The binder covers a surface of the STAS/SEC14 domain-containing protein from an unclassified Sphingomonas where several loops lie beside a helix. The loops present backbone groups along with phenylalanine, proline and valine side chains, and the helix adds two methionines, a leucine and an arginine.

Target sequence: MSDTTQKFTVRYDAGSRTLHWRMAGFWNPEDVTAFALAMRAAVEPLGDPTPQMRGLCDSRDFPVQSAEVAQALGHLNRMIQSVRRGPTAIVVGSMMNKLQAERALQSPNLRVFLDMEEARAWLDQHALQ

Starting minibinder, 91 residues: VDPEALFDLIFALVDQFLPGDDDQDKELRSQVYDTFESFLELYPDDGDISLERLFEDLLKNLKQVFRDNGVSFEDFERRARRSYRESERDQ

Modelled complex:
């Protein structure tokens, strides 16, 4: 069995009003679809309309992806941002990953970090709107 | 040494480790090619990325490629780091 048995996790923390997710390993387009469904499932119990929330992504084990997967993640991010305006911090494991994330995930409420503590500090400074 | 020379250096080592004997070696080599292609596309002038940083990022990425294919990365990493240090001295 591979050491990379789980490609993503998603969890909502009501106390901090933060959606947490982790991404790892190489993905194919089907993984993006499964991830999108997991993201929706994590917030669905919160009701309709879904309340505003913070996002914190740990993608430090998420290598540079194919252009196809990066593009699919960009599309997913644009759909999410169309209905959610809370701050989202993406933590990446390298400068090349940062470049890919910044090019694929262009939105005004999303920022990419190399350091988890900086990401958390940035989220603390930005109130939910 | 420039980014293409670095990629050539690392690819030559992958070729030695994975001479293409079976389907698993071919798949790992293909994923390494895909990684290089993505890095070349991403590396343009948006940031000030040193060659050393690029090398470290590439190794981190390849570690995941090797892991995903069930191949040990430790011996490859050691040889890659040696080759990189030697290439710096020859400049």
């Amino acid at each position: 069995m591979s050491d990379t048995t789980q490609k993503f996790t998603v969890r909502y923390d009501a106390g901090s009003r933060t959606l947490h997710w982790r991404m790892a390993g190489f993905w194919n387009p089907e993984d993006v679809t499964a991830f999108a469904l997991a993201m929706r499932a994590a917030v669905e119990p919160l009701g309709d309309p879904t309340p505003q929330m913070r996002g914190l992504c740990d993608s430090r084990d998420f290598p540079v992806q194919s252009a196809e997967v990066a593009q699919a993640l960009g599309h997913l991010n644009r759909m999410i941002q169309s209905v959610r305006r809370g701050p989202t911090a993406i933590v990446v494991g390298s400068m090349m990953n940062k470049l890919q994330a910044e090019r694929a995930l262009q939105s005004p409420n999303l920022r990419v970090f190399l350091d988890m503590e900086e990401a958390r500090a940035w989220l603390d400074q930005h109130a939910l709107q | 040494v420039d980014p293409e020379a670095l990629f050539d250096l690392i690819f030559a080592l992958v070729d030695q480790f994975l001479p293409g004997d079976d389907d698993q070696d071919k798949e790992l080599r293909s994923q390494v090619y895909d990684t290089f292609e993505s890095f070349l596309e991403l590396y343009p002038d948006d940031g000030d990325i040193s060659l050393e940083r690029l090398f470290e990022d590439l190794l981190k990425n390849l570690k995941q490629v090797f892991r995903d294919n069930g191949v040990s990365f430790e011996d490859f990493e050691r040889r890659a780091r040696r080759s990189y240090r030697e290439s710096e001295r020859d400049q």

All structures and binding effects described here are computed predictions, not experimental observations. The binder meets the target mainly through its second and third helices. Each mutant is made from, and compared with, the best design so far, called the working design. Target residues are labelled as such, and all others belong to the binder.

The first mutant is Gln64Leu/Glu88Ala. Gln64, in helix 3, rests against target Gly25 and Pro63, while Glu88, in helix 4, has no lasting contact. Predicted binding is stronger, and both mutations are kept. Leu64 lies against target Asp61 and Pro63, and Ala88 stays off the interface. Elsewhere, Asp34 reaches target Phe26, Val65 meets target Pro63, and Asn61 gains a hydrogen bond to target Asn97. Leucine plausibly suits the nonpolar proline ring, although its effect is not isolated.

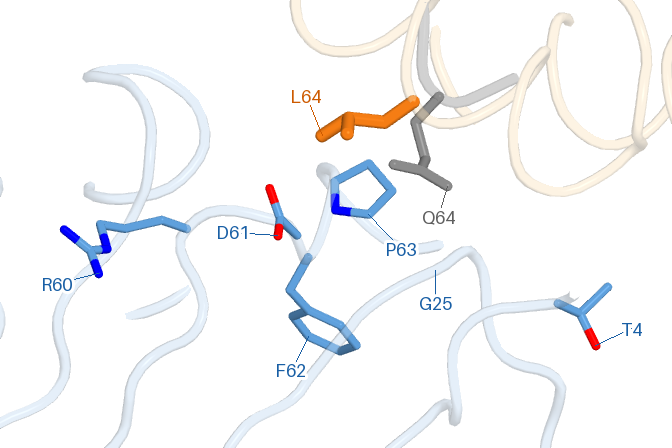
Gln64Leu, with the old side chain gray, the new one orange, and target residues including Gly25, Asp61 and Pro63 blue. Here and below, any dashes link polar atoms that lie close in one sampled model; some don't hold up in repeat predictions, and the text doesn't count them.

In Leu42Trp/Asp68Glu, the helix 2 leucine being replaced touches target Val64, Gln100 and Arg103, and the helix 3 aspartate grazes target Gly25 and Phe26. The mutant ranks far worse and cannot be placed reliably on the target. Tryptophan may be too bulky for the leucine's site, but the longer acid could also contribute.

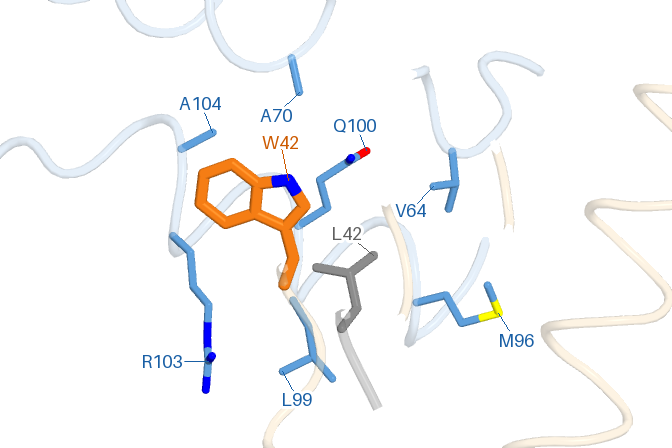
Leu42Trp among target Val64, Leu99, Gln100 and Arg103.

Asp57Arg/Val65Ile alters two helix 3 residues. Asp57 hydrogen-bonds to the backbone of target Met95 and Met96, and Val65 touches target Pro63. The calculation strongly disfavors the pair and gives no dependable binding geometry. Aspartate is well suited to accept bonds from backbone amides at the start of a helix, a role that arginine probably cannot fill.

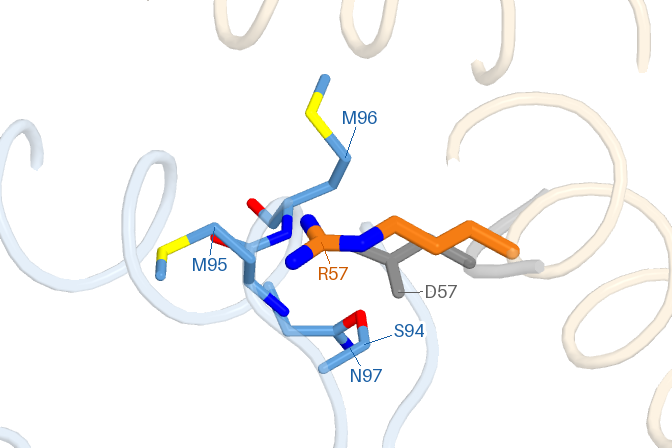
Asp57Arg, laid onto the earlier design's pose, beside target Ser94, Met95 and Met96.

Asn61Lys/Leu64Phe replaces a helix 3 asparagine that hydrogen-bonds to target Asn97 and the backbone of target Val64, along with the leucine on target Asp61 and Pro63. Predicted binding is much weaker, and the new contacts are uncertain. Lysine cannot both donate and accept hydrogen bonds as an amide does, and phenylalanine may fit the loop poorly.

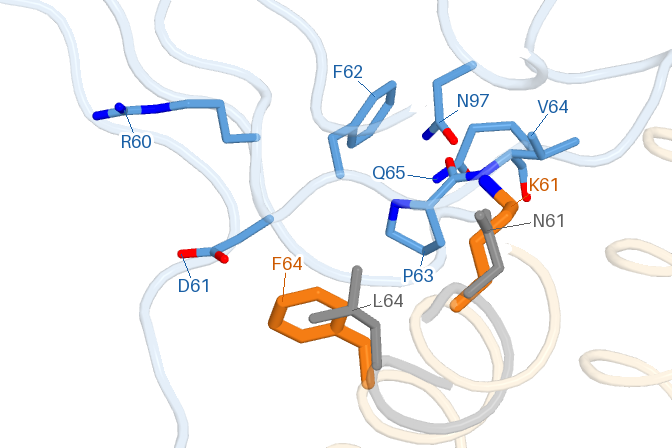
Asn61Lys/Leu64Phe, superimposed on the earlier design's pose, with target Asp61, Pro63, Val64 and Asn97.

Asp68Gln/Asp75Ala removes two acids, one brushing target Gly25 and Phe26 and the other in helix 4 without a steady partner. This mutant ranks better and becomes the working design. Gln68 settles against both target residues and hydrogen-bonds to the backbone of target Phe26, while Ala75 makes no contact and Val65 loses target Pro63. The longer, neutral amide may reach the loop more easily, though the reduced negative charge overall could also matter.

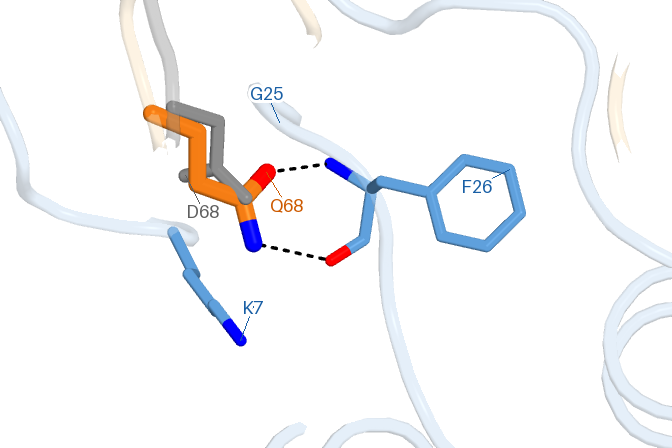
Asp68Gln near target Lys7, Gly25 and Phe26.

Tyr43Trp/Asn61Phe changes a loop tyrosine that only skims target Met96 and the asparagine bonded to target Val64 and Asn97. The pair is expected to reduce affinity greatly, and no trustworthy complex emerges. A phenyl ring cannot make the asparagine's hydrogen bonds, and either larger side chain might crowd the interface.

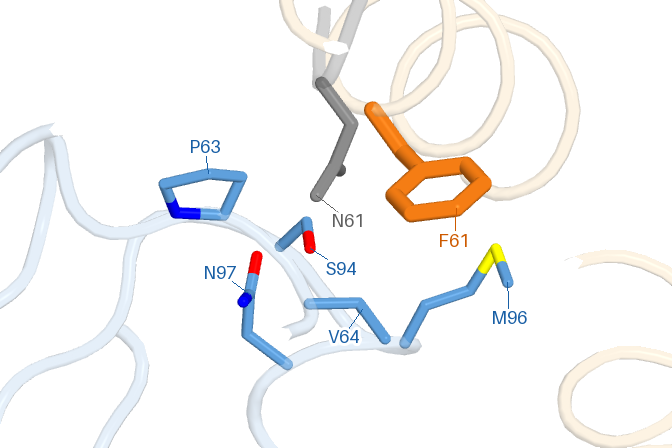
Asn61Phe with target Pro63, Val64, Met96 and Asn97.

In Phe39Arg/Leu64Trp, the original helix 2 phenylalanine sits against target Val64 and Met96, and the leucine against target Asp61 and Pro63. The mutant ranks far worse, with its placement unresolved. A charge between two nonpolar side chains is probably costly, as may be a large indole against the loop.

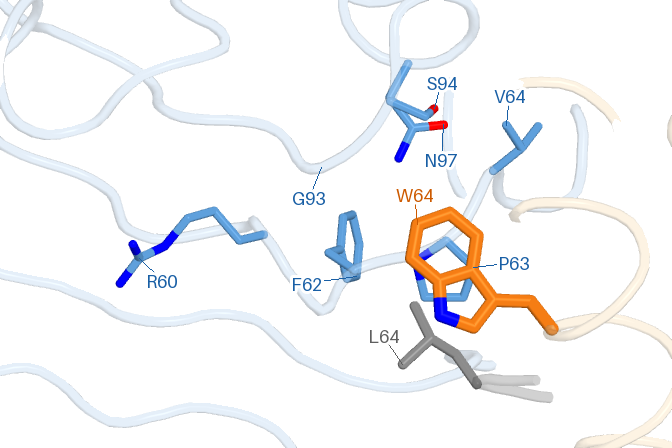
Leu64Trp near target Arg60, Phe62 and Pro63.

Arg53Lys/Leu64Tyr pairs a change in helix 3, where Arg53 lightly touches target Met95, with another replacement of the leucine on target Asp61 and Pro63. Predicted binding is much weaker. Lys53 keeps the marginal contact, and Tyr64 retains both neighbors and adds hydrogen bonds to target Asp61, while Gln68 loses target Gly25. These contacts do not explain so large a decline.

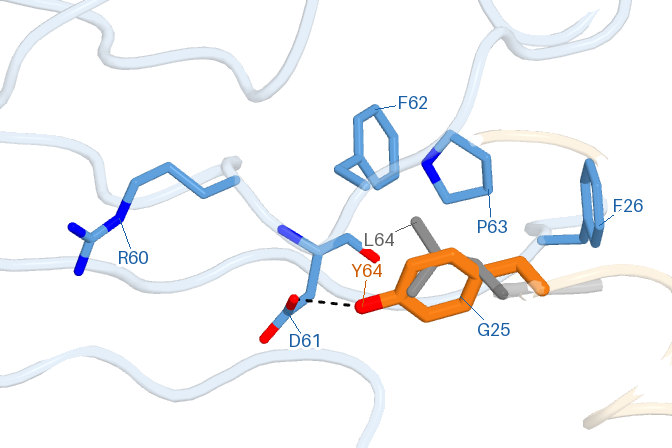
Leu64Tyr with target Gly25, Phe26, Asp61 and Pro63.

Gln31Arg/Asp57Glu affects a helix 2 glutamine lying on target Phe26 and the aspartate bonded to the backbone of target Met95 and Met96. It is heavily disfavored by the calculation, which finds no reliable arrangement. Glutamate preserves the charge, so length may be critical at position 57, although Arg31 could share the responsibility.

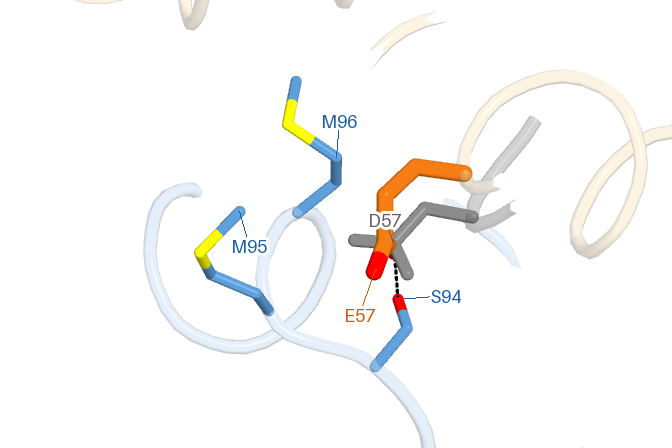
Asp57Glu beside target Ser94, Met95 and Met96.

Phe39Gly/Asp57Trp changes two residues that both touch target Met96, the first also meeting target Val64 and the second target Ser94 and Met95. The mutant ranks far worse, and its contacts cannot be assigned. Glycine presumably leaves a gap in the nonpolar packing, while tryptophan puts bulk where a small hydrogen-bond acceptor stood.

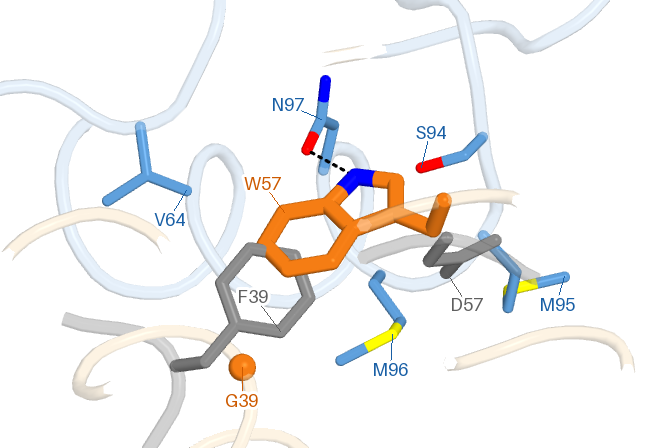
Phe39Gly/Asp57Trp around target Val64, Ser94, Met95 and Met96.

Asp57Leu/Leu64Phe again replaces the aspartate at the start of the target helix and the leucine on target Asp61 and Pro63. A large loss of affinity is expected, and the binding mode is uncertain. Leu57 resembles aspartate in shape but cannot accept hydrogen bonds, which may account for part of the loss alongside Phe64.

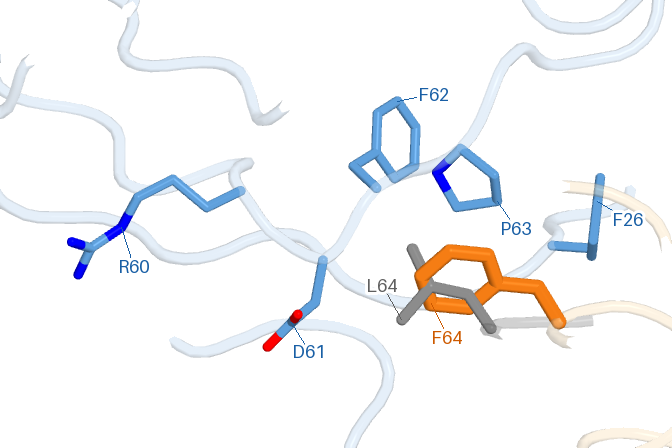
Leu64Phe near target Phe26, Asp61 and Pro63.

In Glu41Asp/Arg67Glu, the helix 2 glutamate bonds through its backbone to target Arg103, and the helix 3 arginine has no steady contact. Predicted binding is essentially unchanged, so the working design stays. Asp41 keeps the bond, as is reasonable for a main-chain interaction, and Glu67 likewise finds no partner.

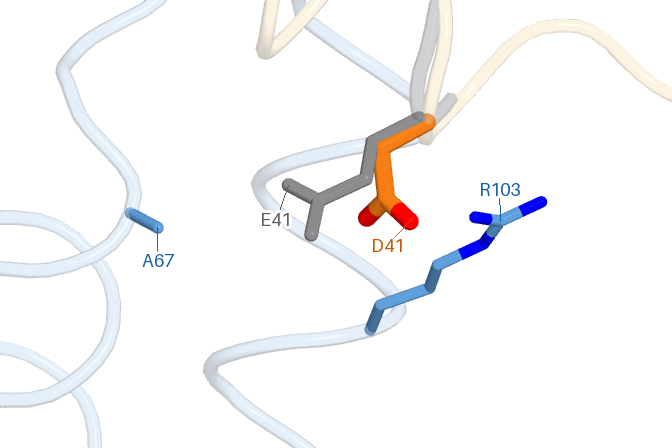
Glu41Asp with target Ala67 and Arg103.

Gln31Val/Leu64Lys substitutes the glutamine on target Phe26 and the leucine on target Asp61 and Pro63. The calculation strongly disfavors this mutant and cannot position it with confidence. Valine may be too short to reach the aromatic ring, and lysine brings a charge next to the proline.

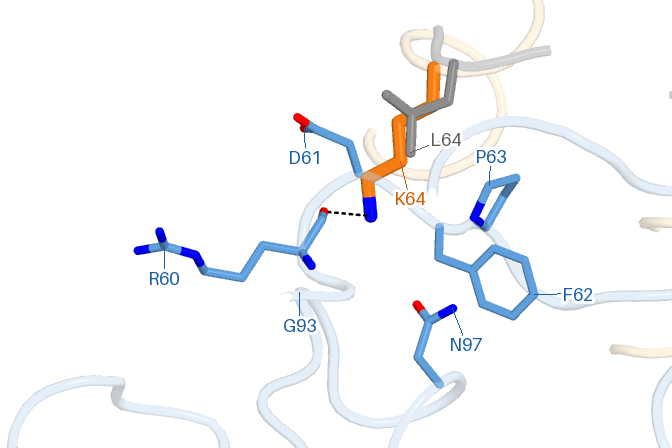
Leu64Lys among target Arg60, Asp61, Phe62 and Pro63.

Leu64Lys/Arg67Gln makes the same change over target Asp61 and Pro63, now combined with replacement of the unengaged Arg67. It ranks far worse. Lys64 touches both target residues and forms a salt bridge with target Asp61, while Gln67 contacts nothing steadily, so the contacts alone offer no explanation. Because position 67 tolerates glutamate in an earlier mutant, lysine is the likelier cause, perhaps through the cost of drawing its charge out of water.

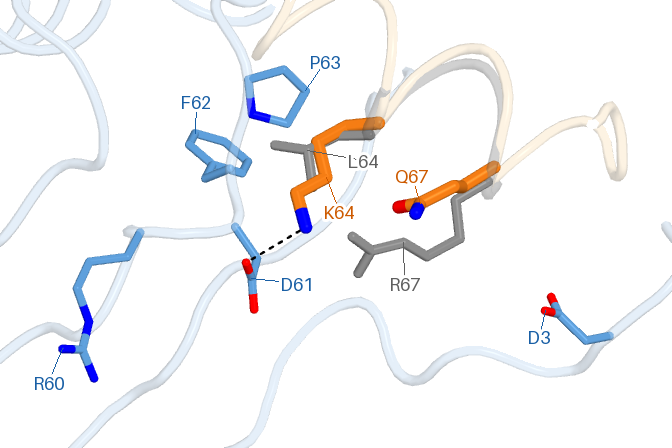
Leu64Lys/Arg67Gln with target Asp3, Asp61 and Pro63.

Leu42Arg/Leu54Ile changes a leucine that now contacts target Val64, Leu99, Gln100 and Arg103, and another in helix 3 that rests on target Met96. Predicted binding is far weaker, with no well-defined complex. Arg42 might be repelled by target Arg103, and the β-branched isoleucine may disturb helix packing.

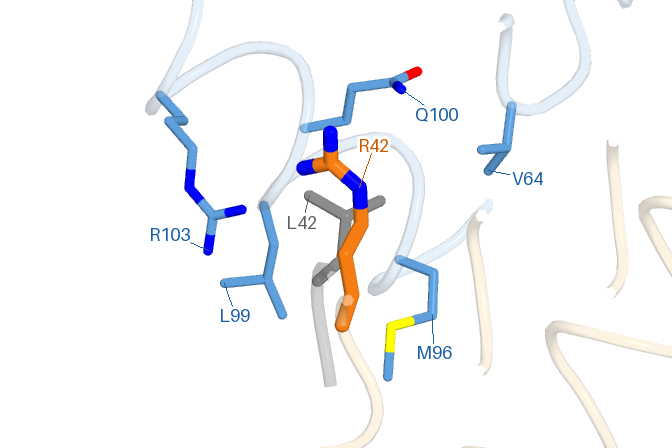
Leu42Arg among target Val64, Leu99, Gln100 and Arg103.

Phe39Met/Asp48Glu replaces the phenylalanine on target Val64 and Met96 and a loop aspartate with no lasting contact. The pair is expected to enhance affinity and is carried forward. Met39 keeps both partners, and Glu48 stays free. Thr35 gains a hydrogen bond to the backbone of target Val64, Tyr43 meets target Met96, and Val65 regains target Pro63, while Leu42 loses target Val64. Flexible methionine may let the helices seat more closely, though the two mutations are not tested separately.

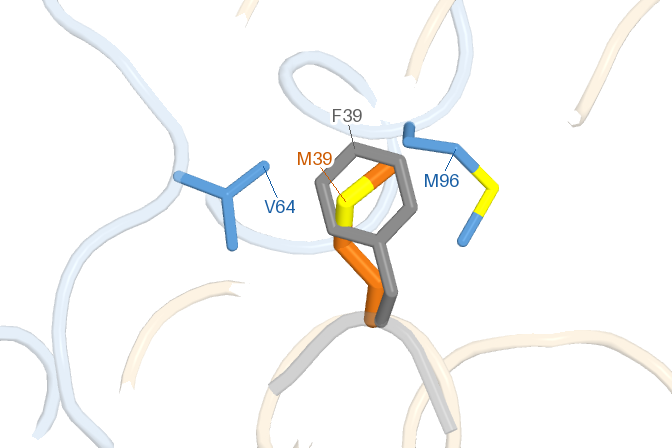
Phe39Met beside target Val64 and Met96.

Ser38Gln/Leu42Tyr lies within helix 2, where Ser38 hydrogen-bonds to the backbone of target Gln65 and Ala67, and Leu42 touches target Leu99, Gln100 and Arg103. The mutant ranks worse. Gln38 trades the backbone bonds for contact with target Ser66 and Ala67 and a hydrogen bond to target Gln100, and Tyr42 loses target Leu99. Either loss could outweigh the new interactions.

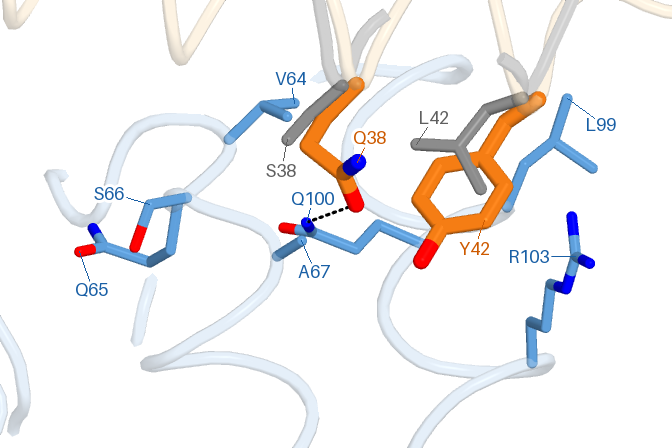
Ser38Gln/Leu42Tyr with target Gln65, Ser66, Ala67, Leu99 and Gln100.

In Lys60Arg/Arg82Ala, the helix 3 lysine bonds to the backbone of target Gly93, and the helix 4 arginine has no steady partner. The ranking is about the same, and neither mutation is retained. Arg60 keeps that bond and adds one to the backbone of target Arg60, while Ala82 makes no contact. The extra bond may gain little in competition with water.

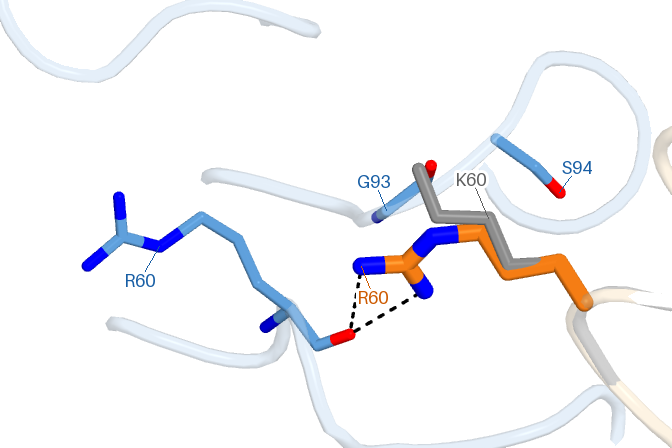
Binder mutation Lys60Arg near target Arg60, Gly93 and Ser94.

Asn61Glu/Arg67Glu replaces the asparagine bonded to target Val64 and Asn97, and an arginine that in the current working design forms a salt bridge with target Asp61. Predicted binding is much weaker, and no reliable geometry is obtained. Glu61 lacks the amide's hydrogen-bond donor, and Glu67 would face a like charge, so both may contribute.

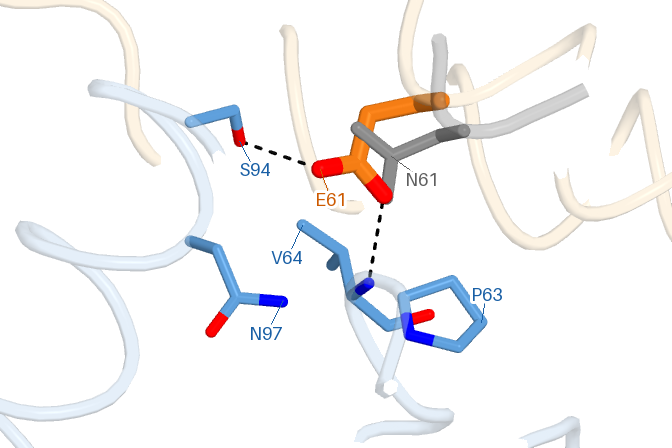
Asn61Glu with target Pro63, Val64, Ser94 and Asn97.

The best design overall carries Phe39Met/Asp48Glu/Gln64Leu/Asp68Gln/Asp75Ala/Glu88Ala. It ranks far better than the starting design, and its interface is predicted with confidence.

Final sequence: VDPEALFDLIFALVDQFLPGDDDQDKELRSQVYDTFESMLELYPDDGEISLERLFEDLLKNLKLVFRQNGVSFEAFERRARRSYRESARDQ

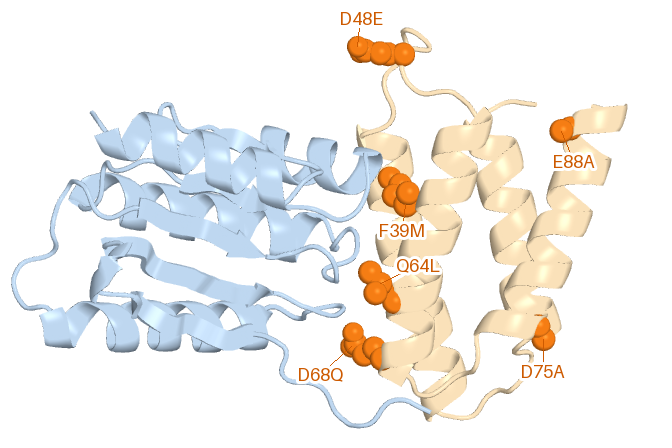
The whole final complex, with the target pale blue, the binder pale orange, and side chains that differ from the start as orange spheres.

Against this target, the predictions favor compact polar side chains that bond to its backbone, surrounded by nonpolar residues of moderate size. The polar set comprises Asp57 at target Met95 and Met96, Asn61 at target Val64 and Asn97, and Thr35 and Ser38 along target Val64 to Ala67. Longer side chains serve at two other sites: glutamine at position 68 reaches target Phe26, and either lysine or arginine at position 60 reaches target Gly93. For packing, the favored designs place Met39, Tyr43 and Leu54 around target Met96, Leu42 and Ile49 against target Leu99, and Leu64 on target Pro63.

Because the mutations come in pairs, preferences at single positions remain inferences. With that caution, the predictions argue against replacing Asp57 or Asn61, putting arginine or glycine at position 39, or introducing aromatic or positively charged side chains at positions 42 and 64, even where the model shows an added hydrogen bond or salt bridge.